# Substitutions in a minibinder against a Pseudoruegeria sulfotransferase family protein

The target is a sulfotransferase family protein from Pseudoruegeria.

Target sequence: MLGFPEHGLVLLAVPKTGTTALHDALETHAQIRLVRTGTGKHMTYRRYEELLAPFMRAYGGDQPLISVAVLREPIQWLNSWYRFRARLNPERNPASTARMSFNDFVADYLLDDRPRHADLMAQAEYVLAGDSSLGVSHLYRYEALPAAARFLSQRLGLPLDLARTNVSPRGDTQLDPVLEARFRERHAQDFALYDSARSS

Starting binder sequence: MFTEKELREILEEAKENGRLRYSEKDGNSYLTFQYKDGLKLEFKSPDPEKFKKFMPDFEDLVLRLMLDEDIFFER

Predicted structure:
């Protein structure tokens, strides 16, 4: 999370959505930072609105607050988590996915009581308001990271060069059709939020 | 769970033991709170008068974050 109270702007980081590039480009210009060991930490929109937004209004004046977040296509987002956790040592880390398929991982994510390797918040939980409506004002698709960067550059009056941003192409993420249908049904809100997010 | 009075005492102790630190570097004033597990919340300003004016508001933010144990949604 990066805050720019004099611009009425917050960048909320959703995990695995490529926001690290935006964070790294902007962190020296931010007046408010939430970090662990130098890495940007995630704050949900609900916590931002409840706790940080009052300070943003006090310091920055009574201007409309703008929040920016990036979402990834939900199957691609789970695949990004799967690949990240596949690099963890399965003998030392219970979160490792090194010994299972992507389909096994998604099946476990759909359990009511998720095992550690699939114990993830849904992307929607990062961007919703307390009433479960969309809270974030400027929601971008992962594929539109250059557009998010242009908005931030213009709003902040800062040059941002994302030509070096590593926007991964959509991977081969085939799911069993029954499993995909269950995922789309159970997490329909994540798909709807991504489909409504800015493509440009 | 901590009361507001207990959290105020924790905040004052944090100032005394350096967990809540004021510093100046390269024309900026900094107020940094070191929370549990290496977590940091940092506020900086290039304007020392505005920084001083709003330092109490940032300290109140820190106190409110301490009142709510579920401030992060990372597992």
């Amino acid at each position: 999370m990066l805050g720019f109270p004099e611009h009425g702007l917050v960048l909320l980081a959703v995990p695995k959505t490529g926001t690290t590039a935006l964070h790294d480009a902007l962190e020296t210009h931010a007046q408010i930072r939430l970090v662990r060991t130098g890495t940007g930490k995630h704050m949900t929109y609900r916590r931002y609105e409840e706790l940080l937004a009052p300070f943003m209004r006090a310091y920055g004046g009574d201007q409309p607050l703008i929040s920016v977040a990036v979402l990834r296509e939900p199957i691609q987002w789970l695949n990004s988590w799967y690949r990240f956790r596949a690099r963890l040592n399965p003998e030392r880390n219970p979160a490792s996915t090194a010994r299972m398929s992507f389909n096994d991982f998604v099946a476990d994510y759909l359990l009511d009581d998720r095992p550690r390797h699939a114990d993830l918040m849904a992307q929607a939980e990062y961007v919703l308001a307390g009433d479960s409506s969309l809270g974030v004002s400027h929601l971008y698709r992962y594929e539109a990271l250059p557009a998010a960067a242009r908005f931030l550059s213009q709003r902040l009056g800062l040059p941002l060069d994302l030509a070096r941003t590593n926007v991964s192409p959509r991977g081969d993420t085939q799911l069993d059709p029954v499993l995909e249908a269950r995922f789309r049904e159970r997490h329909a809100q994540d798909f709807a939020l991504y489909d409504s997010a800015r493509s440009s | 769970m901590f009361t507001e009075k207990e959290l105020r005492e924790i905040l004052e102790e944090a100032k005394e033991n350096g967990r809540l630190r004021y510093s100046e570097k390269d024309g900026n004033s900094y107020l940094t709170f070191q929370y549990k597990d290496g977590l940091k919340l940092e506020f900086k300003s290039p304007d020392p008068e505005k920084f001083k004016k709003f330092m109490p508001d940032f300290e109140d933010l820190v106190l409110r974050l301490m009142l709510d144990e579920d401030i992060f949604f990372e597992r």

All structures and binding effects here are predicted by computation, and none is measured in an experiment.

## D68→N + I71→V

Binder D68 forms a salt bridge with target R47 but lies near the like-charged E50, while binder I71 grazes target R47 and L51. Does removing the charge and trimming the isoleucine help?

The variant ranks about the same, so the starting design stays. N68 meets target L51 and V71 meets R47. Losing an attraction and a repulsion together may even out.

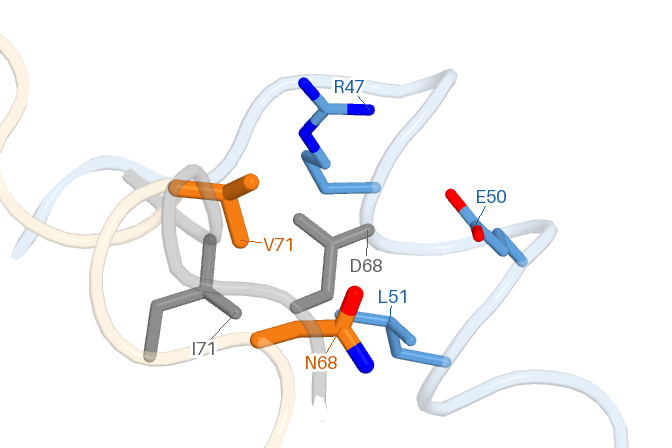
D68→N + I71→V beside target R47, E50 and L51, with old side chains gray, new ones orange and target residues blue. These views use one predicted model apiece and draw its polar contacts as dashes; the discussion ignores those that don't recur across predictions.

## F54→W + F73→N

Binder F54 rests against target A58 and Y59, and binder F73 skims target H42. What do a larger ring and a small amide do?

The pair is predicted to be neutral and is dropped. W54 adds target F55, but N73 has no steady partner and other contacts with target Y59 disappear, possibly offsetting the addition.

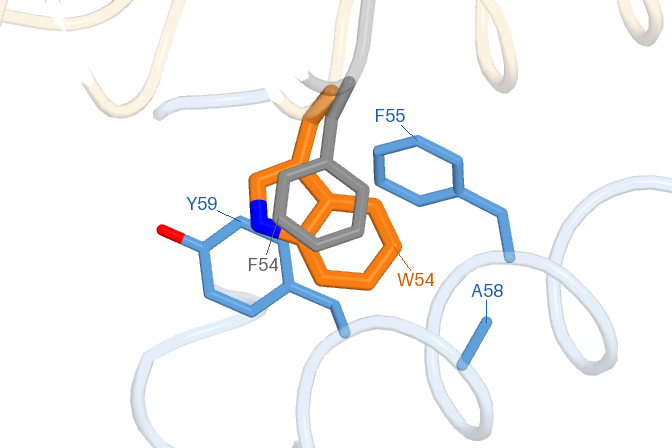
F54→W with target F55, A58 and Y59.

## K50→I + F73→V

Binder K50 pairs with target E6 and both touches Y59 and hydrogen-bonds to its backbone. Binder F73 only brushes target H42. Are branched hydrophobic residues preferable?

The ranking hardly moves, and neither is kept. I50 retains only side-chain contact with target Y59, while V73 reaches M121. New packing may compensate for the lost polar bonds.

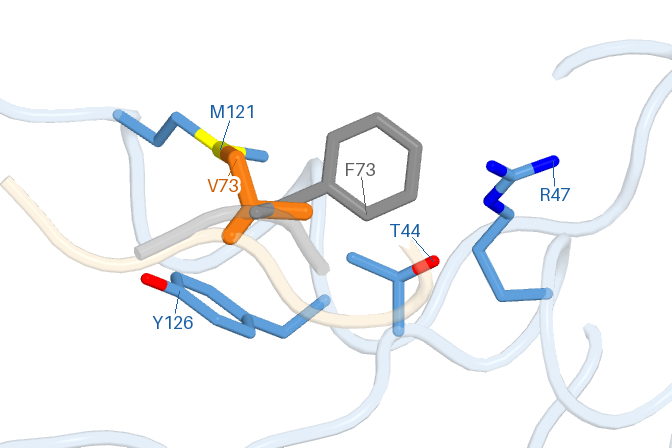
F73→V among target T44, R47, M121 and Y126.

## L41→T + F72→L

Binder L41 and F72 both lean on target L34. What happens when both shrink?

The modelled interaction is essentially unchanged, and the starting design stands. T41 only grazes target R33 and L34, while the L72 backbone hydrogen-bonds to target R36, perhaps making up for looser packing.

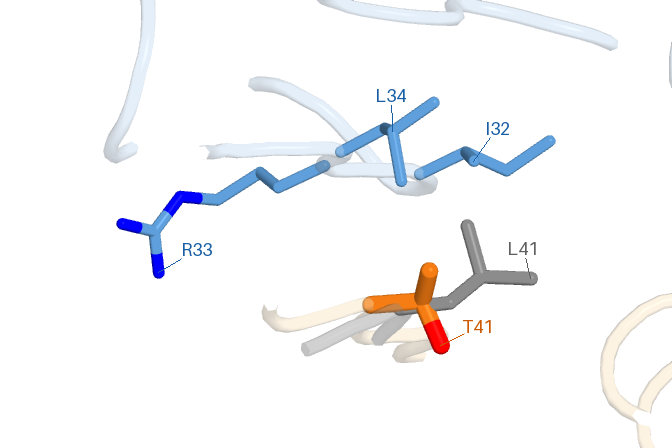
L41→T beside target I32, R33 and L34.

## K40→A + L61→F

K40, in the binder's third strand, lies against target V35 and pairs with its backbone. L61, in the binder's second helix, touches target L51, L52 and F55. How does shrinking one and enlarging the other fare?

This is a predicted gain, and the variant becomes the best design so far. The pose shifts: A40 keeps the backbone pairing and adds packing and a backbone hydrogen bond with target T39. F61 spans target L34, L51 and L52. Its ring may better fill the hydrophobic space between the target's strand and helix, though neither substitution is tested alone.

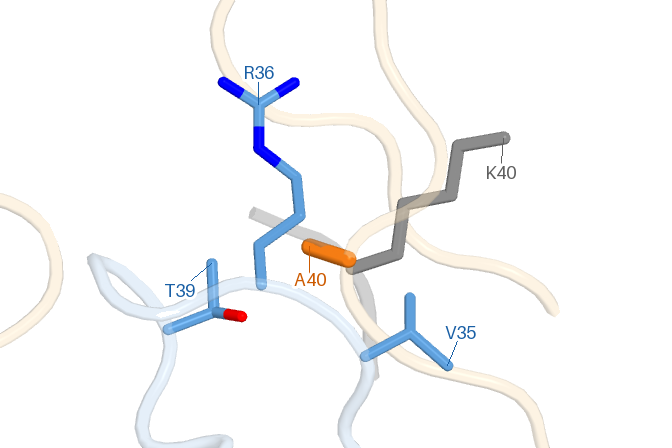
K40→A with target V35, R36 and T39.

## F58→V + F72→K

Binder F58 now contacts target I32 and F55, and binder F72 touches target T39. Can valine and lysine replace these rings?

The modelled interaction gets weaker, so both rings stay. V58 keeps target F55 but loses I32, and K72 finds no lasting partner. Reduced hydrophobic coverage is a plausible cause.

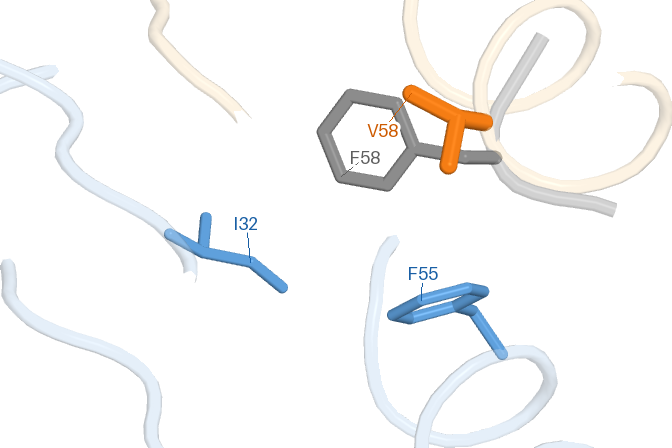
F58→V beside target I32 and F55.

## R64→M + D70→W

Binder R64 lies along target L51 and hydrogen-bonds to the E50 backbone, while binder D70 forms a salt bridge with target R47. What follows from removing both charges?

The variant ranks level with the best design so far and is set aside. M64 still touches target L51, whereas W70 has no steady contact. Neither polar bond appears essential.

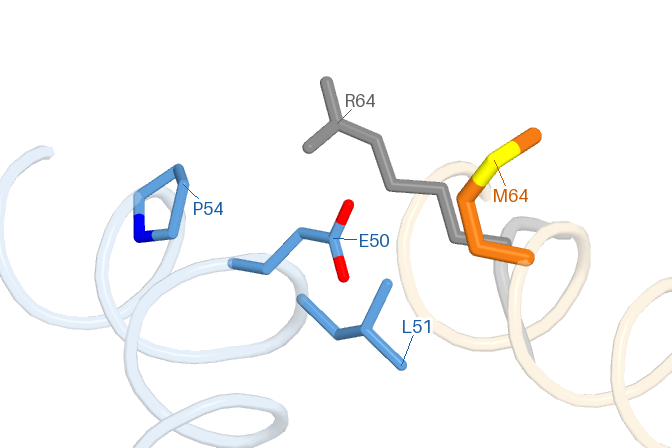
R64→M near target E50, L51 and P54.

## K50→W + D70→E

Binder K50 and D70 form salt bridges with target E6 and R47, respectively. How do a bulky ring and a longer acid compare?

They bring a large predicted loss and are discarded. W50 trades target E6 for Y59. E70 keeps its salt bridge and engages target T39, which binder Y35 and A40 release. Since K50→I gives up E6 in a neutral variant, tryptophan's bulk or the rearrangement at T39 seems a likelier cause than lost charge alone.

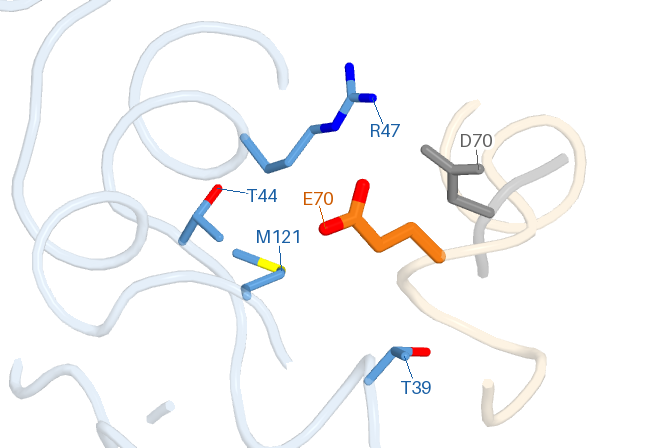
D70→E among target T39, T44, R47 and M121.

## E42→R + F58→M

Binder E42 holds target R33 through backbone pairing and a salt bridge, and binder F58 covers target I32 and F55. What comes of a charge reversal plus a flexible replacement for the ring?

The predicted effect is neutral, and neither is adopted. R42 keeps the pairing and hydrogen-bonds to the backbones of target E27 and A30, perhaps balancing repulsion from R33. M58 preserves both of the ring's contacts.

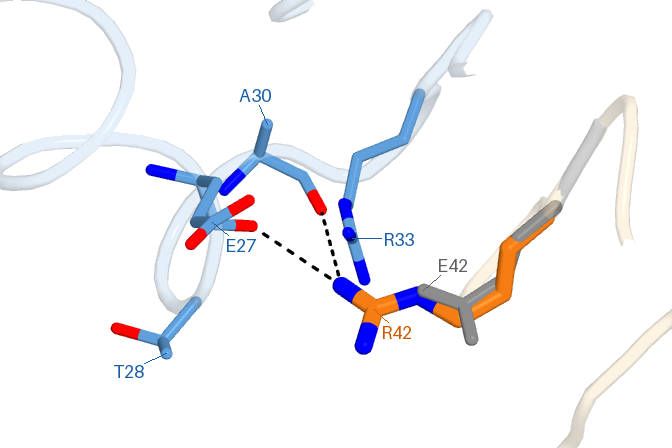
E42→R with target E27, T28, A30 and R33.

## A40→E + E42→L

Binder A40 contacts target V35 and T39, while binder E42 attracts target R33. Does it matter where along the strand the acid sits?

The variant ranks worse and is not kept. Backbone pairing survives a shift in pose, but E40 loses target T39 and L42 meets R33 without a salt bridge. Unlike R42, leucine offers no replacement hydrogen bonds, which may contribute.

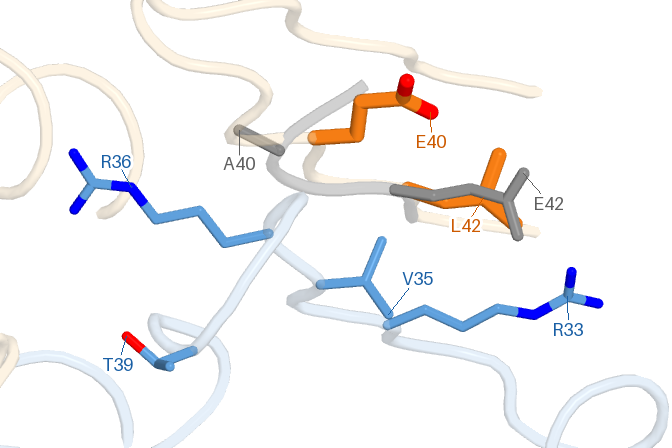
A40→E + E42→L beside target R33, V35, R36 and T39.

## K36→E + K44→N

Binder K36, in a loop, scarcely reaches target R36. Binder K44 hydrogen-bonds with target Q31 and the T28 backbone. What if both lysines go?

The pair is predicted to be deleterious, so the lysines remain. E36 has no stable contact, and N44 bonds to target A30 and Q31 but loses T28 as the pose shifts. Asparagine's shorter reach may matter, though the charge reversal could too.

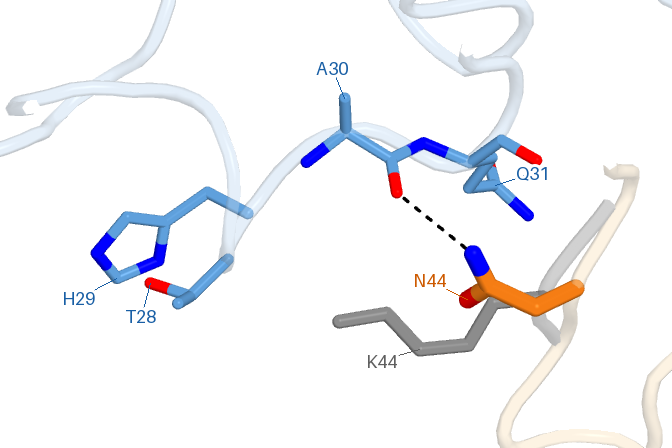
K44→N near target T28, H29, A30 and Q31.

## L41→Y + D70→W

Binder L41 sits against target L34, and binder D70 pairs with target R47. Do aromatic residues suit these sites?

There is no clear predicted gain or loss, and the variant is dropped. Y41 touches target L34 and R36, while W70 again lacks a partner. Added contacts with R36 may offset those lost with target R47 and T39.

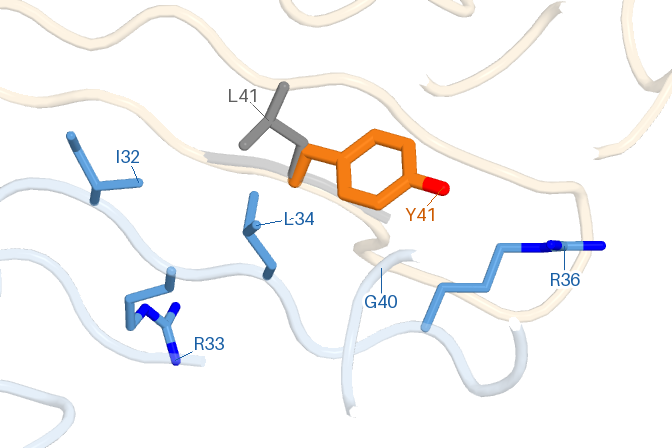
L41→Y with target I32, R33, L34, R36 and G40.

## R64→K + L65→I

Binder R64 contacts target L51 and the E50 backbone, while binder L65 lightly brushes target L34, M43 and L51. Do two conservative substitutions make a difference?

The modelled interaction gets stronger, making this the best design so far. K64 keeps only target L51 and I65 has no steady contact, so local contacts do not explain the gain. The helix may settle differently, since binder F54 gains target F55 and binder F61 gains target M43.

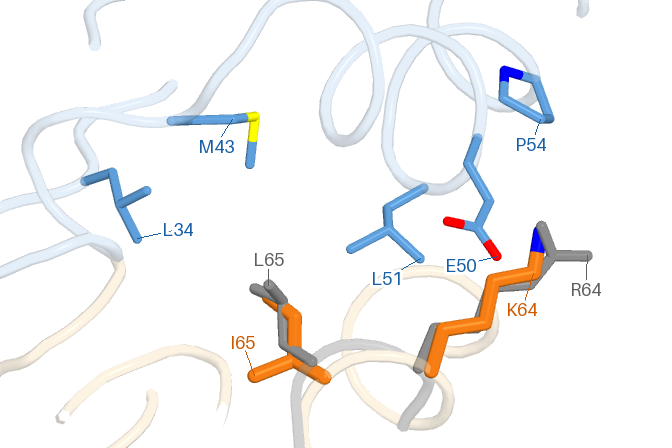
R64→K + L65→I among target L34, M43, E50, L51 and P54.

## S45→D + D57→H

Binder S45 grazes target Q31, and binder D57 rests on target F55 and A58. What results from adding an acid at one site and removing it at the other?

The result is a predicted loss, and neither is carried forward. D45 hydrogen-bonds to target Q31 and Y59, and H57 keeps the old partners. The pose shifts and binder F72 loses target L51. That change, or the cost of partly burying a charge, may outweigh the new bonds.

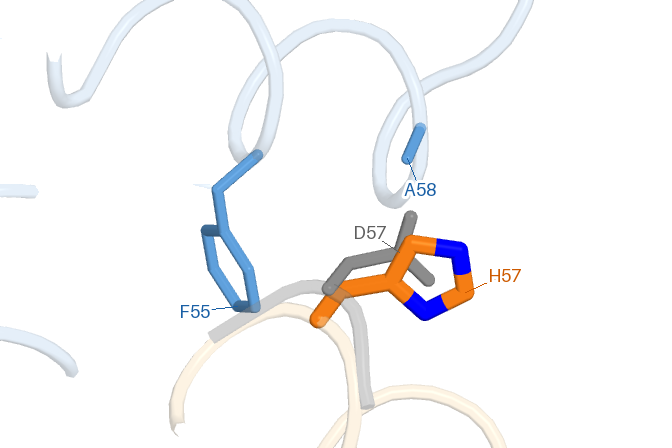
D57→H beside target F55 and A58.

## D68→K + E69→Y

Neither binder D68 nor E69 now contacts the target steadily. How do lysine and tyrosine perform there?

The design ranks worse with them, so both acids stay. K68 forms a salt bridge with target E50, and Y69 lies against target R47 and L51. These additions may disturb existing packing, as binder F43, D57 and F72 lose target Q31, A58 and L34, respectively.

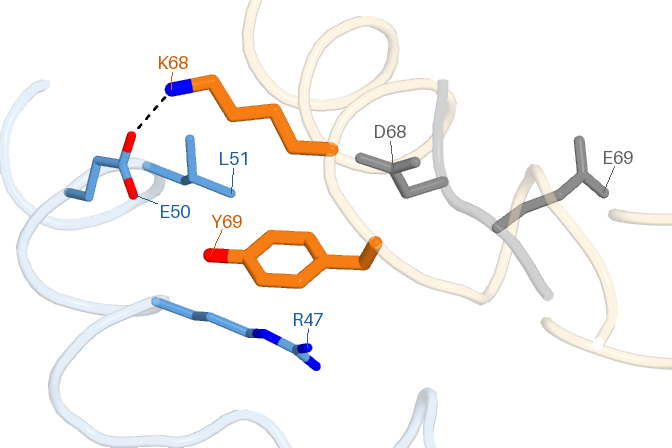
D68→K + E69→Y near target R47, E50 and L51, with the old binder laid onto the new pose.

## F58→Y + F61→L

Binder F58 touches target I32 and F55, while binder F61 touches target M43, L51 and L52. What is the effect of adding a hydroxyl and restoring the original leucine?

The modelled interaction gets much weaker, and the variant is rejected. Y58 loses target I32, as V58 does, and L61 exchanges target M43 and L51 for F55. A polar hydroxyl and a smaller side chain probably fit this hydrophobic patch poorly, though their effects cannot be separated.

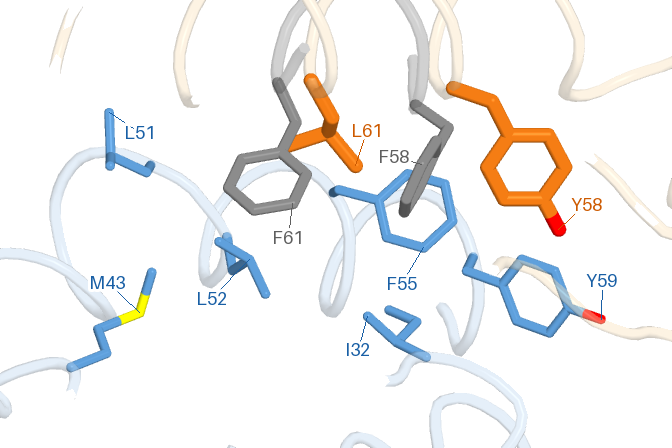
F58→Y + F61→L among target I32, M43, L51, L52, F55 and Y59.

## K40→A + L61→F + R64→K + L65→I

The best design overall carries these four substitutions, ranks better than the start and has a confidently predicted interface.

Final binder sequence: MFTEKELREILEEAKENGRLRYSEKDGNSYLTFQYKDGLALEFKSPDPEKFKKFMPDFEDFVLKIMLDEDIFFER

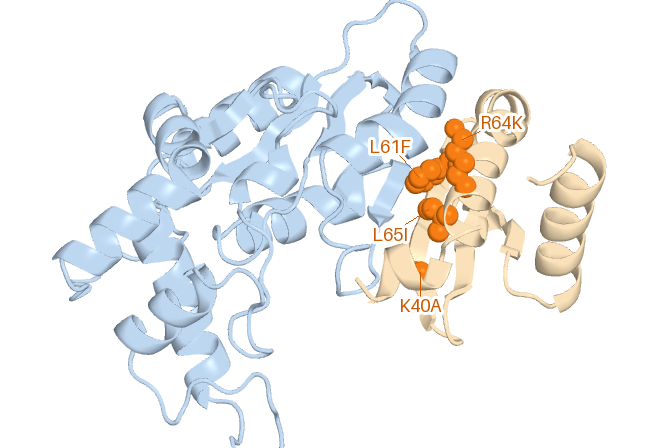
The whole final complex, with the target pale blue, the binder pale orange and side chains that differ from the start as orange spheres.

The predictions favor a binder strand whose positions 40, 42 and 44 pair with the backbones of target V35, R33 and Q31. They lean toward a small residue at 40, a side chain able to make polar bonds at 42, and lysine at 44.

They also favor hydrophobic coverage of target I32, L34, M43, L51, L52, F55 and Y59 by binder F43, F54, F58, F61 and F72. Phenylalanine appears preferable to leucine at 61, while tryptophan at 54, methionine at 58 and leucine at 72 seem tolerated. Nearby, binder K64 and I65 are favored together.

Because the substitutions come in pairs, advice on single positions is tentative. The predictions argue against valine or tyrosine at binder position 58, lysine at 72, W50 combined with E70, and new peripheral contacts that come at the expense of existing packing.